# Substitutions in an antibody Fv against a heavy-metal-associated domain

The target is a heavy-metal-associated domain-containing protein from Massilia.

Target sequence: MIAKVDFEVIGEEKMHCGGCETRVRFSLGRMPGVQEVVASAKTQRIAVVITPELVTAEQILATLKIAGFEARILS

Starting Fv, with each chain numbered sequentially: VH: QVQLQESGPGLVKPSETLSLTCSISGVSIGSQYLSWIRQSPGKGLEWIGYIILLGLAVYNPSLKSRLTISVDTSKNQFSLKITSVTAADTAVYYCASESIRSEPGLEYWGQGTPVTVSS VL: EIVLTQSPATLSVSPGGRASLSCRASQSVDSLVSWYQQKPGQAPRLVIYGDSNRATDISPRFSGSRSGTDFNLTISRMQSGDFAVYFCQQFDYQSSTFGQGTKLEIK

All structures and all gains or losses in binding are computed predictions, and none has been checked by experiment.

1. What happens when VH Y33H and VL L32F enter the starting design, our first template? Predicted affinity falls sharply, and the template stays. VH Tyr33 hydrogen-bonds to the backbone of target Ser27 and lies against target Arg30, while VL Leu32 touches target Phe26. The mutant cannot be placed reliably on the target, so what the smaller histidine and bulkier phenylalanine do there is unknown.

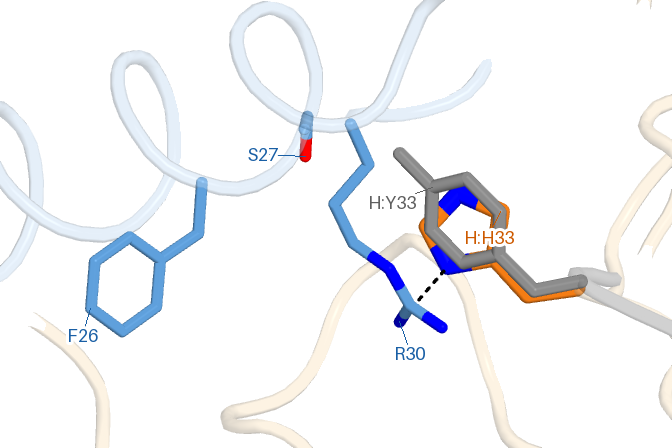
VH Y33H near target Phe26, Ser27 and Arg30, with the old side chain gray, the new one orange and target residues blue. Here and below, any dashes link polar atoms that lie close in one sampled model; only those that persist from model to model count as bonds in the text.

2. How does the template respond to VH L56M with VH E98F? The mutant is a poorer predicted binder and is set aside. VH Met56 only grazes target Pro32, where leucine packs. VH Phe98 reaches target Phe26 but gives up the salt bridge to target Arg30. Neighboring contacts rearrange, and VH Tyr50 loses its hydrogen bond to that arginine's backbone. A loosened hold on the arginine is a plausible cause.

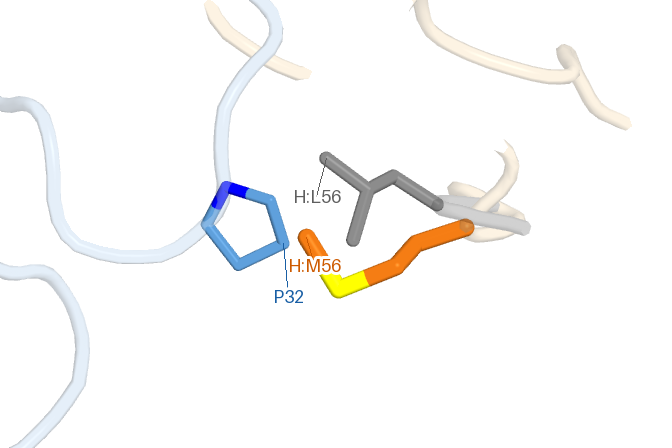
VH L56M beside target Pro32, with the old binder laid onto the new pose.

3. What do VH S31T and VH Y33F do together? Predicted affinity rises, and this mutant becomes the template. VH Thr31, with its extra methyl group, packs against target Ile66, which serine hardly reaches. VH Phe33 keeps a ring against target Arg30 but lacks the hydroxyl that bonds to the backbone of target Ser27. That bond appears dispensable, although either substitution could be responsible for the gain.

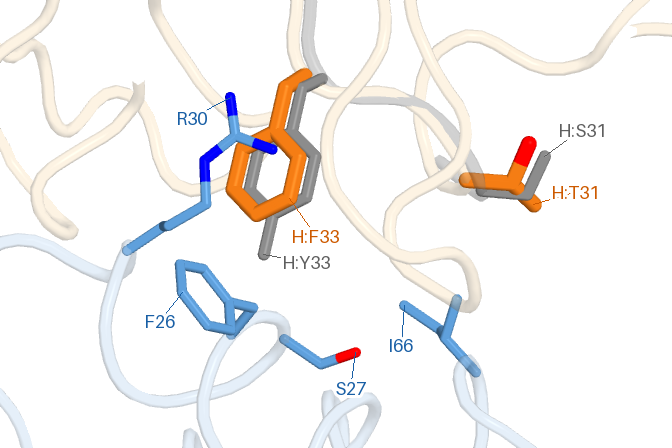
VH Y33F and VH S31T with target Phe26, Ser27, Arg30 and Ile66.

4. Do VH L54W and VH A57L help or hurt? They are predicted to be deleterious, and neither is kept. VH Leu54 contacts target Gln59, whereas tryptophan also spreads along the helix to target Ala62, Thr63 and Ile66. VH position 57 only brushes target Pro32 with either side chain. The contacts do not explain the decline, a reminder that covering more surface need not raise predicted affinity.

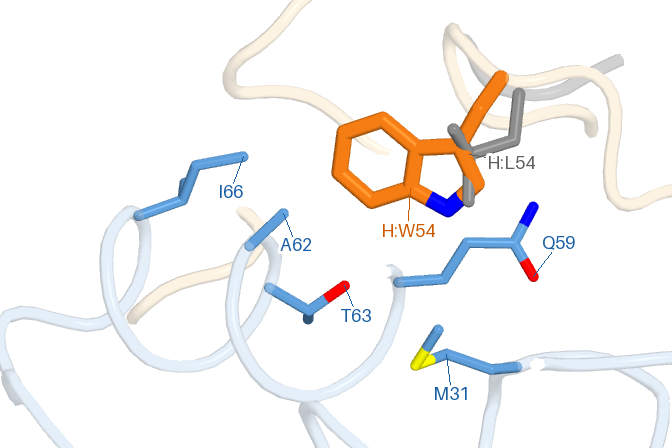
VH L54W with target Gln59, Ala62, Thr63 and Ile66.

5. What should we expect from VH F33W and VH R101V? Predicted affinity decreases greatly, leaving the template as it is. VH Trp33 touches target Ser27 as well as Arg30. VH Val101 preserves both the backbone hydrogen bond to target Arg23 and the contact with target Ala67. Elsewhere, however, VH Thr31 comes away from target Ile66. The larger ring may displace CDR-H1, though removing the arginine's charge could also matter.

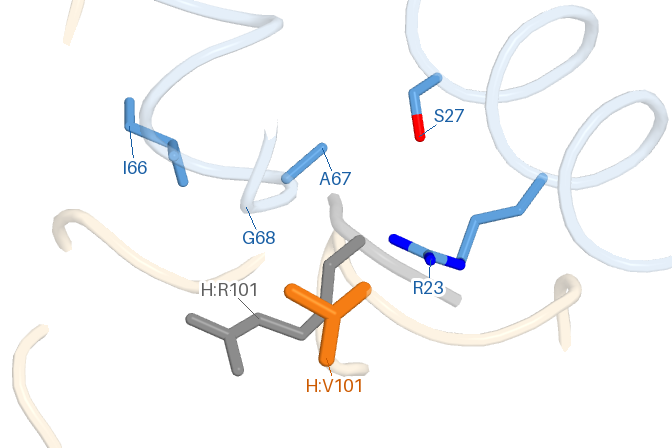
VH R101V with target Arg23, Ser27, Ile66 and Ala67.

6. Where do VH L56Y and VH P104W take the design? This mutant is a much poorer predicted binder and is dropped. In the template, VH Leu56 rests on target Pro32, and VH Pro104 fits against target Phe26 and Arg30. No dependable model of the mutant complex emerges. Large rings might crowd these sites, and losing proline might reshape CDR-H3, but both ideas are conjecture.

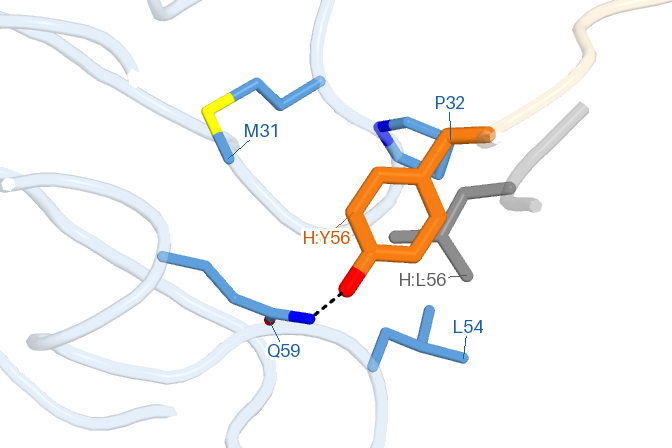
VH L56Y with target Met31, Pro32, Leu54 and Gln59.

7. And if the substitutions are VH Y50G and VH P104K? They are predicted to be strongly deleterious, so the template stands. Both original residues pack against target Arg30, and VH Tyr50 also hydrogen-bonds to its backbone. The mutant's placement is too uncertain to assign new contacts. Chemically, glycine removes the ring and hydroxyl, while lysine could bring a positive charge close to the target's arginine.

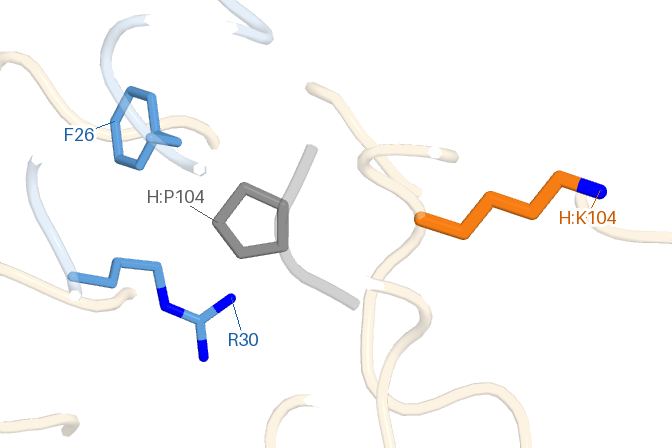
VH P104K near target Phe26 and Arg30, with the mutant laid onto the template's pose.

8. How much difference do VH G30A and VL L32V make? Predicted affinity decreases, and the pair is discarded. VH Ala30, like glycine, scarcely meets target Ile66. VL Val32 still contacts target Phe26, now joined by VL Phe91, but VL Tyr93 loses its hydrogen bond to target Arg25. The shorter side chain may let VL settle differently, at a cost beyond the substituted position.

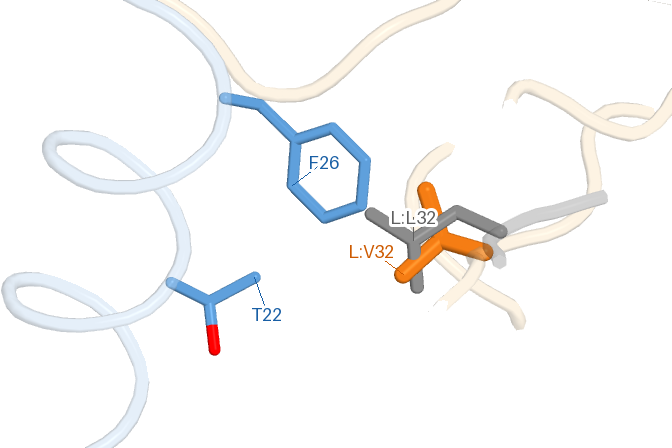
VL L32V with target Thr22 and Phe26.

9. What follows from VH F33L combined with VH V58N? Predicted affinity falls steeply, and the template is retained. VH Leu33 still meets target Arg30, but VH Asn58 keeps little of valine's contact with target Pro32. Packing also disappears between VH Thr31 and target Ile66, and between VL Gln94 and target Arg30. A flat ring may suit the arginine better than leucine does, and a nonpolar partner may suit the proline.

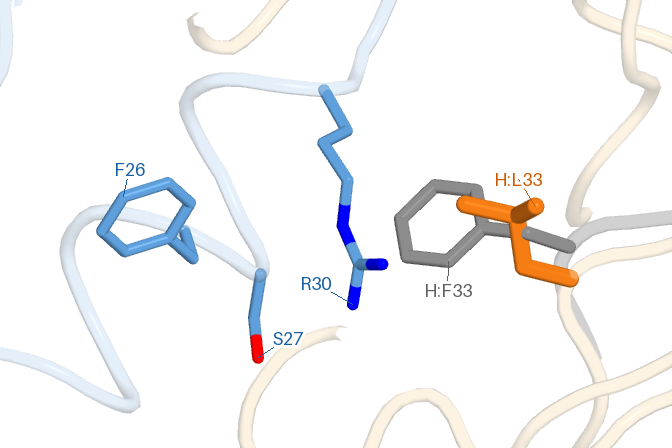
VH F33L with target Phe26, Ser27 and Arg30.

10. How does a mutant carrying VH L54F and VH E103L fare? It is a better predicted binder and takes over as the template. VH Phe54 holds the contact with target Gln59 and extends to target Ala62. VH Leu103 lies against target Thr22 and Arg23, as the glutamate does. That glutamate forms no salt bridge, so a nonpolar side chain may serve this spot at least as well. The share owed to each substitution is unresolved.

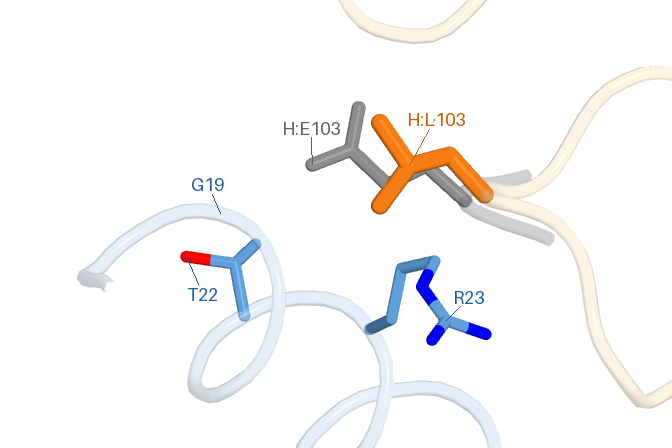
VH E103L with target Gly19, Thr22 and Arg23.

11. Which way do VH Y50E and VH V58Y move the prediction? Predicted affinity decreases markedly, and neither goes forward. VH Glu50 forms a salt bridge with target Arg30, while VH Tyr58 stays on target Pro32 and assumes the packing and hydrogen bond formerly supplied by VH Tyr50. Contacts also appear at target Met31, Thr63 and Ala67. Yet VH Ile52 leaves target Met31, VH Pro104 leaves target Arg30, and VL Gln94 loses its bond to target Gly29. The new interactions apparently cannot make up for the original arrangement.

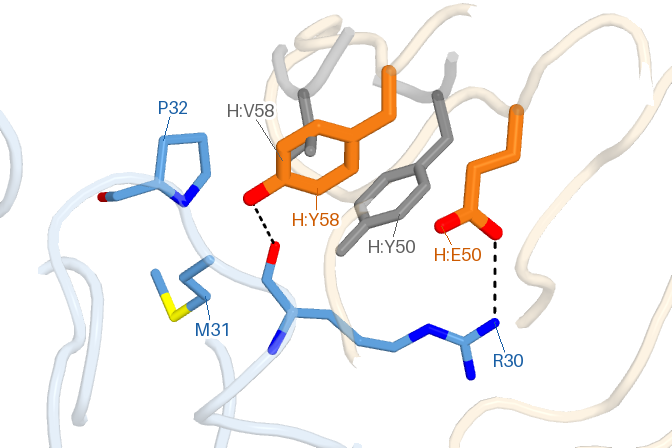
VH V58Y and VH Y50E with target Arg30, Met31 and Pro32.

12. What comes of pairing VH R101W with VL Y93H? The pair is predicted to be deleterious and is not adopted. In the current template, VH Arg101 forms a salt bridge with target Glu13 and a backbone hydrogen bond to target Arg23, despite the latter's like charge. Tryptophan trades these for broader packing, and VH Ile100 slips off target Ile66. VL His93 loses tyrosine's hydrogen bond to target Arg25 and its packing against target Arg25, Phe26 and Gly29. Either set of losses could account for the result.

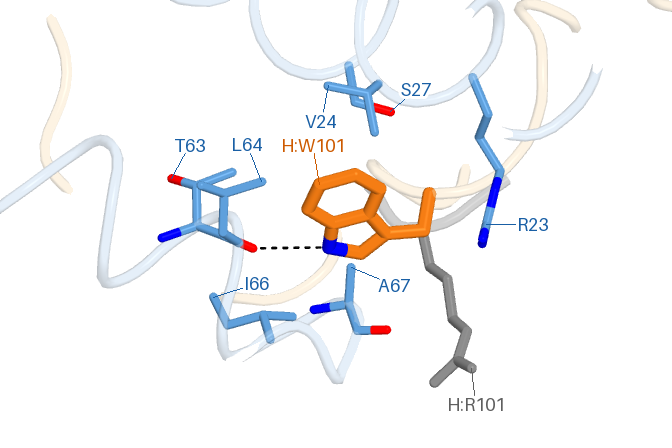
VH R101W with target Arg23, Val24, Ser27 and Ala67.

13. What is the effect of VH E98D and VL S95Y? They are predicted to be neutral, so the template is unchanged. VH Asp98, although shorter than glutamate, maintains the salt bridge with target Arg30, suggesting that charge matters more than exact length here. VL position 95 makes no lasting contact with the target as either serine or tyrosine.

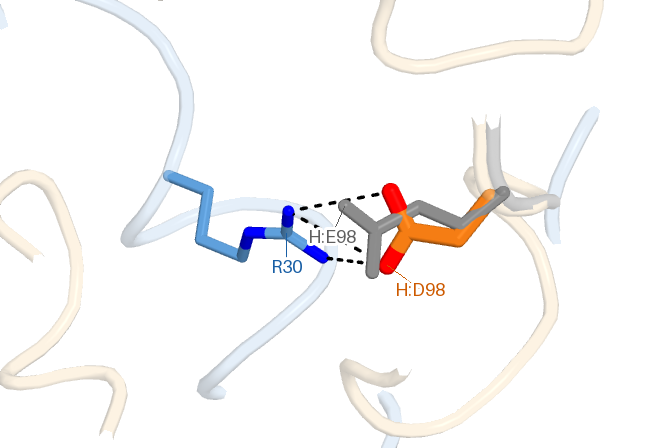
VH E98D beside target Arg30.

14. How do VH G30S and VL Q94R compare with the template? Predicted affinity is about the same, and the template remains. VH position 30 still only skims target Ile66. VL Gln94 hydrogen-bonds to the backbone of target Gly29, Met31 and Val34, whereas arginine finds no stable partner, and VL Tyr93 also stops packing against target Arg25. The contacts leave unexplained why these losses cost so little.

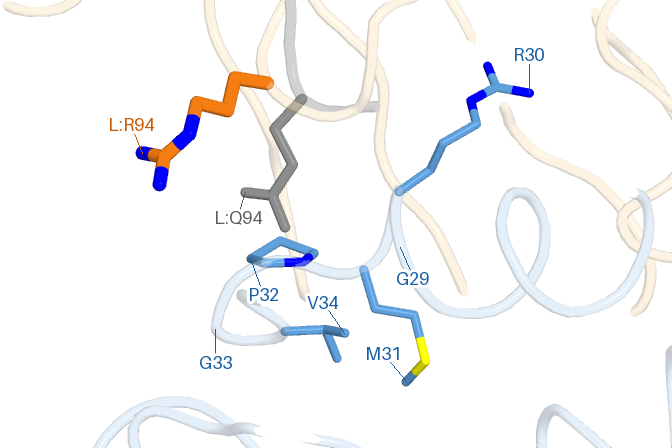
VL Q94R with target Gly29, Arg30, Met31 and Val34.

15. What do VH F54Q and VH E98K bring? The mutant is a far poorer predicted binder and is not kept. In the template, VH Phe54 covers target Gln59 and Ala62, and VH Glu98 pairs with target Arg30. The mutant has no trustworthy modelled pose. Repulsion between the new lysine and that arginine is a reasonable guess, though the missing ring may contribute.

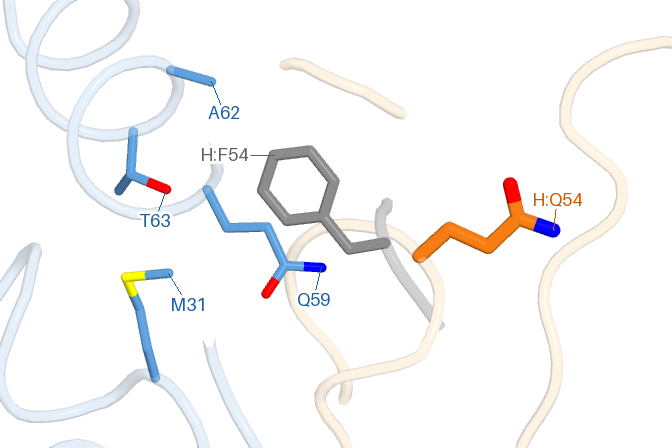
VH F54Q near target Met31, Gln59, Ala62 and Thr63, with the mutant laid onto the template's pose.

The best design overall is mutant 10, a far better predicted binder than the start, with a confidently modelled interface. It carries S31T, Y33F, L54F and E103L in VH, and VL is unchanged.

Final sequence: VH: QVQLQESGPGLVKPSETLSLTCSISGVSIGTQFLSWIRQSPGKGLEWIGYIILFGLAVYNPSLKSRLTISVDTSKNQFSLKITSVTAADTAVYYCASESIRSLPGLEYWGQGTPVTVSS VL: EIVLTQSPATLSVSPGGRASLSCRASQSVDSLVSWYQQKPGQAPRLVIYGDSNRATDISPRFSGSRSGTDFNLTISRMQSGDFAVYFCQQFDYQSSTFGQGTKLEIK

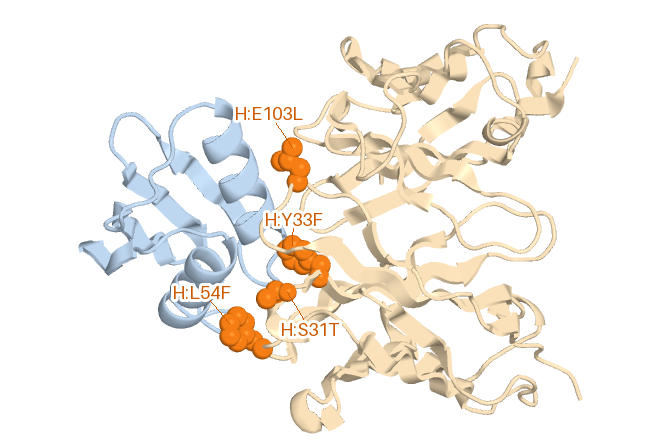
The whole final complex, with the target pale blue, the binder pale orange and side chains that differ from the start as orange spheres.

So what does this target want from a binder? Because the substitutions come in pairs, preferences at single positions are inferences. The predictions favor enclosing target Arg30 with phenylalanine at VH 33, tyrosine at VH 50, proline at VH 104 and either acidic residue at VH 98, alongside VL Phe91. On the same helix, they favor keeping VL Leu32 and Tyr93 against target Phe26, with VL Tyr93 and Asp30 bonding to target Arg25.

Around this center, the predictions favor moderate nonpolar packing: VH Thr31 and Ile100 on target Ile66, VH Phe54 on target Gln59 and Ala62, VH Leu56 and Val58 on target Pro32, and VH Leu103 on target Thr22 and Arg23. VH Arg101 supplies a positive partner for target Glu13, while VL 94 and 95 appear more tolerant.

The predictions argue against removing or reversing the charge at VH 98, replacing VH Tyr50 or Pro104, and putting histidine or leucine at VH 33. Every mutant that introduces tryptophan is a poorer predicted binder, even where it touches more of the target.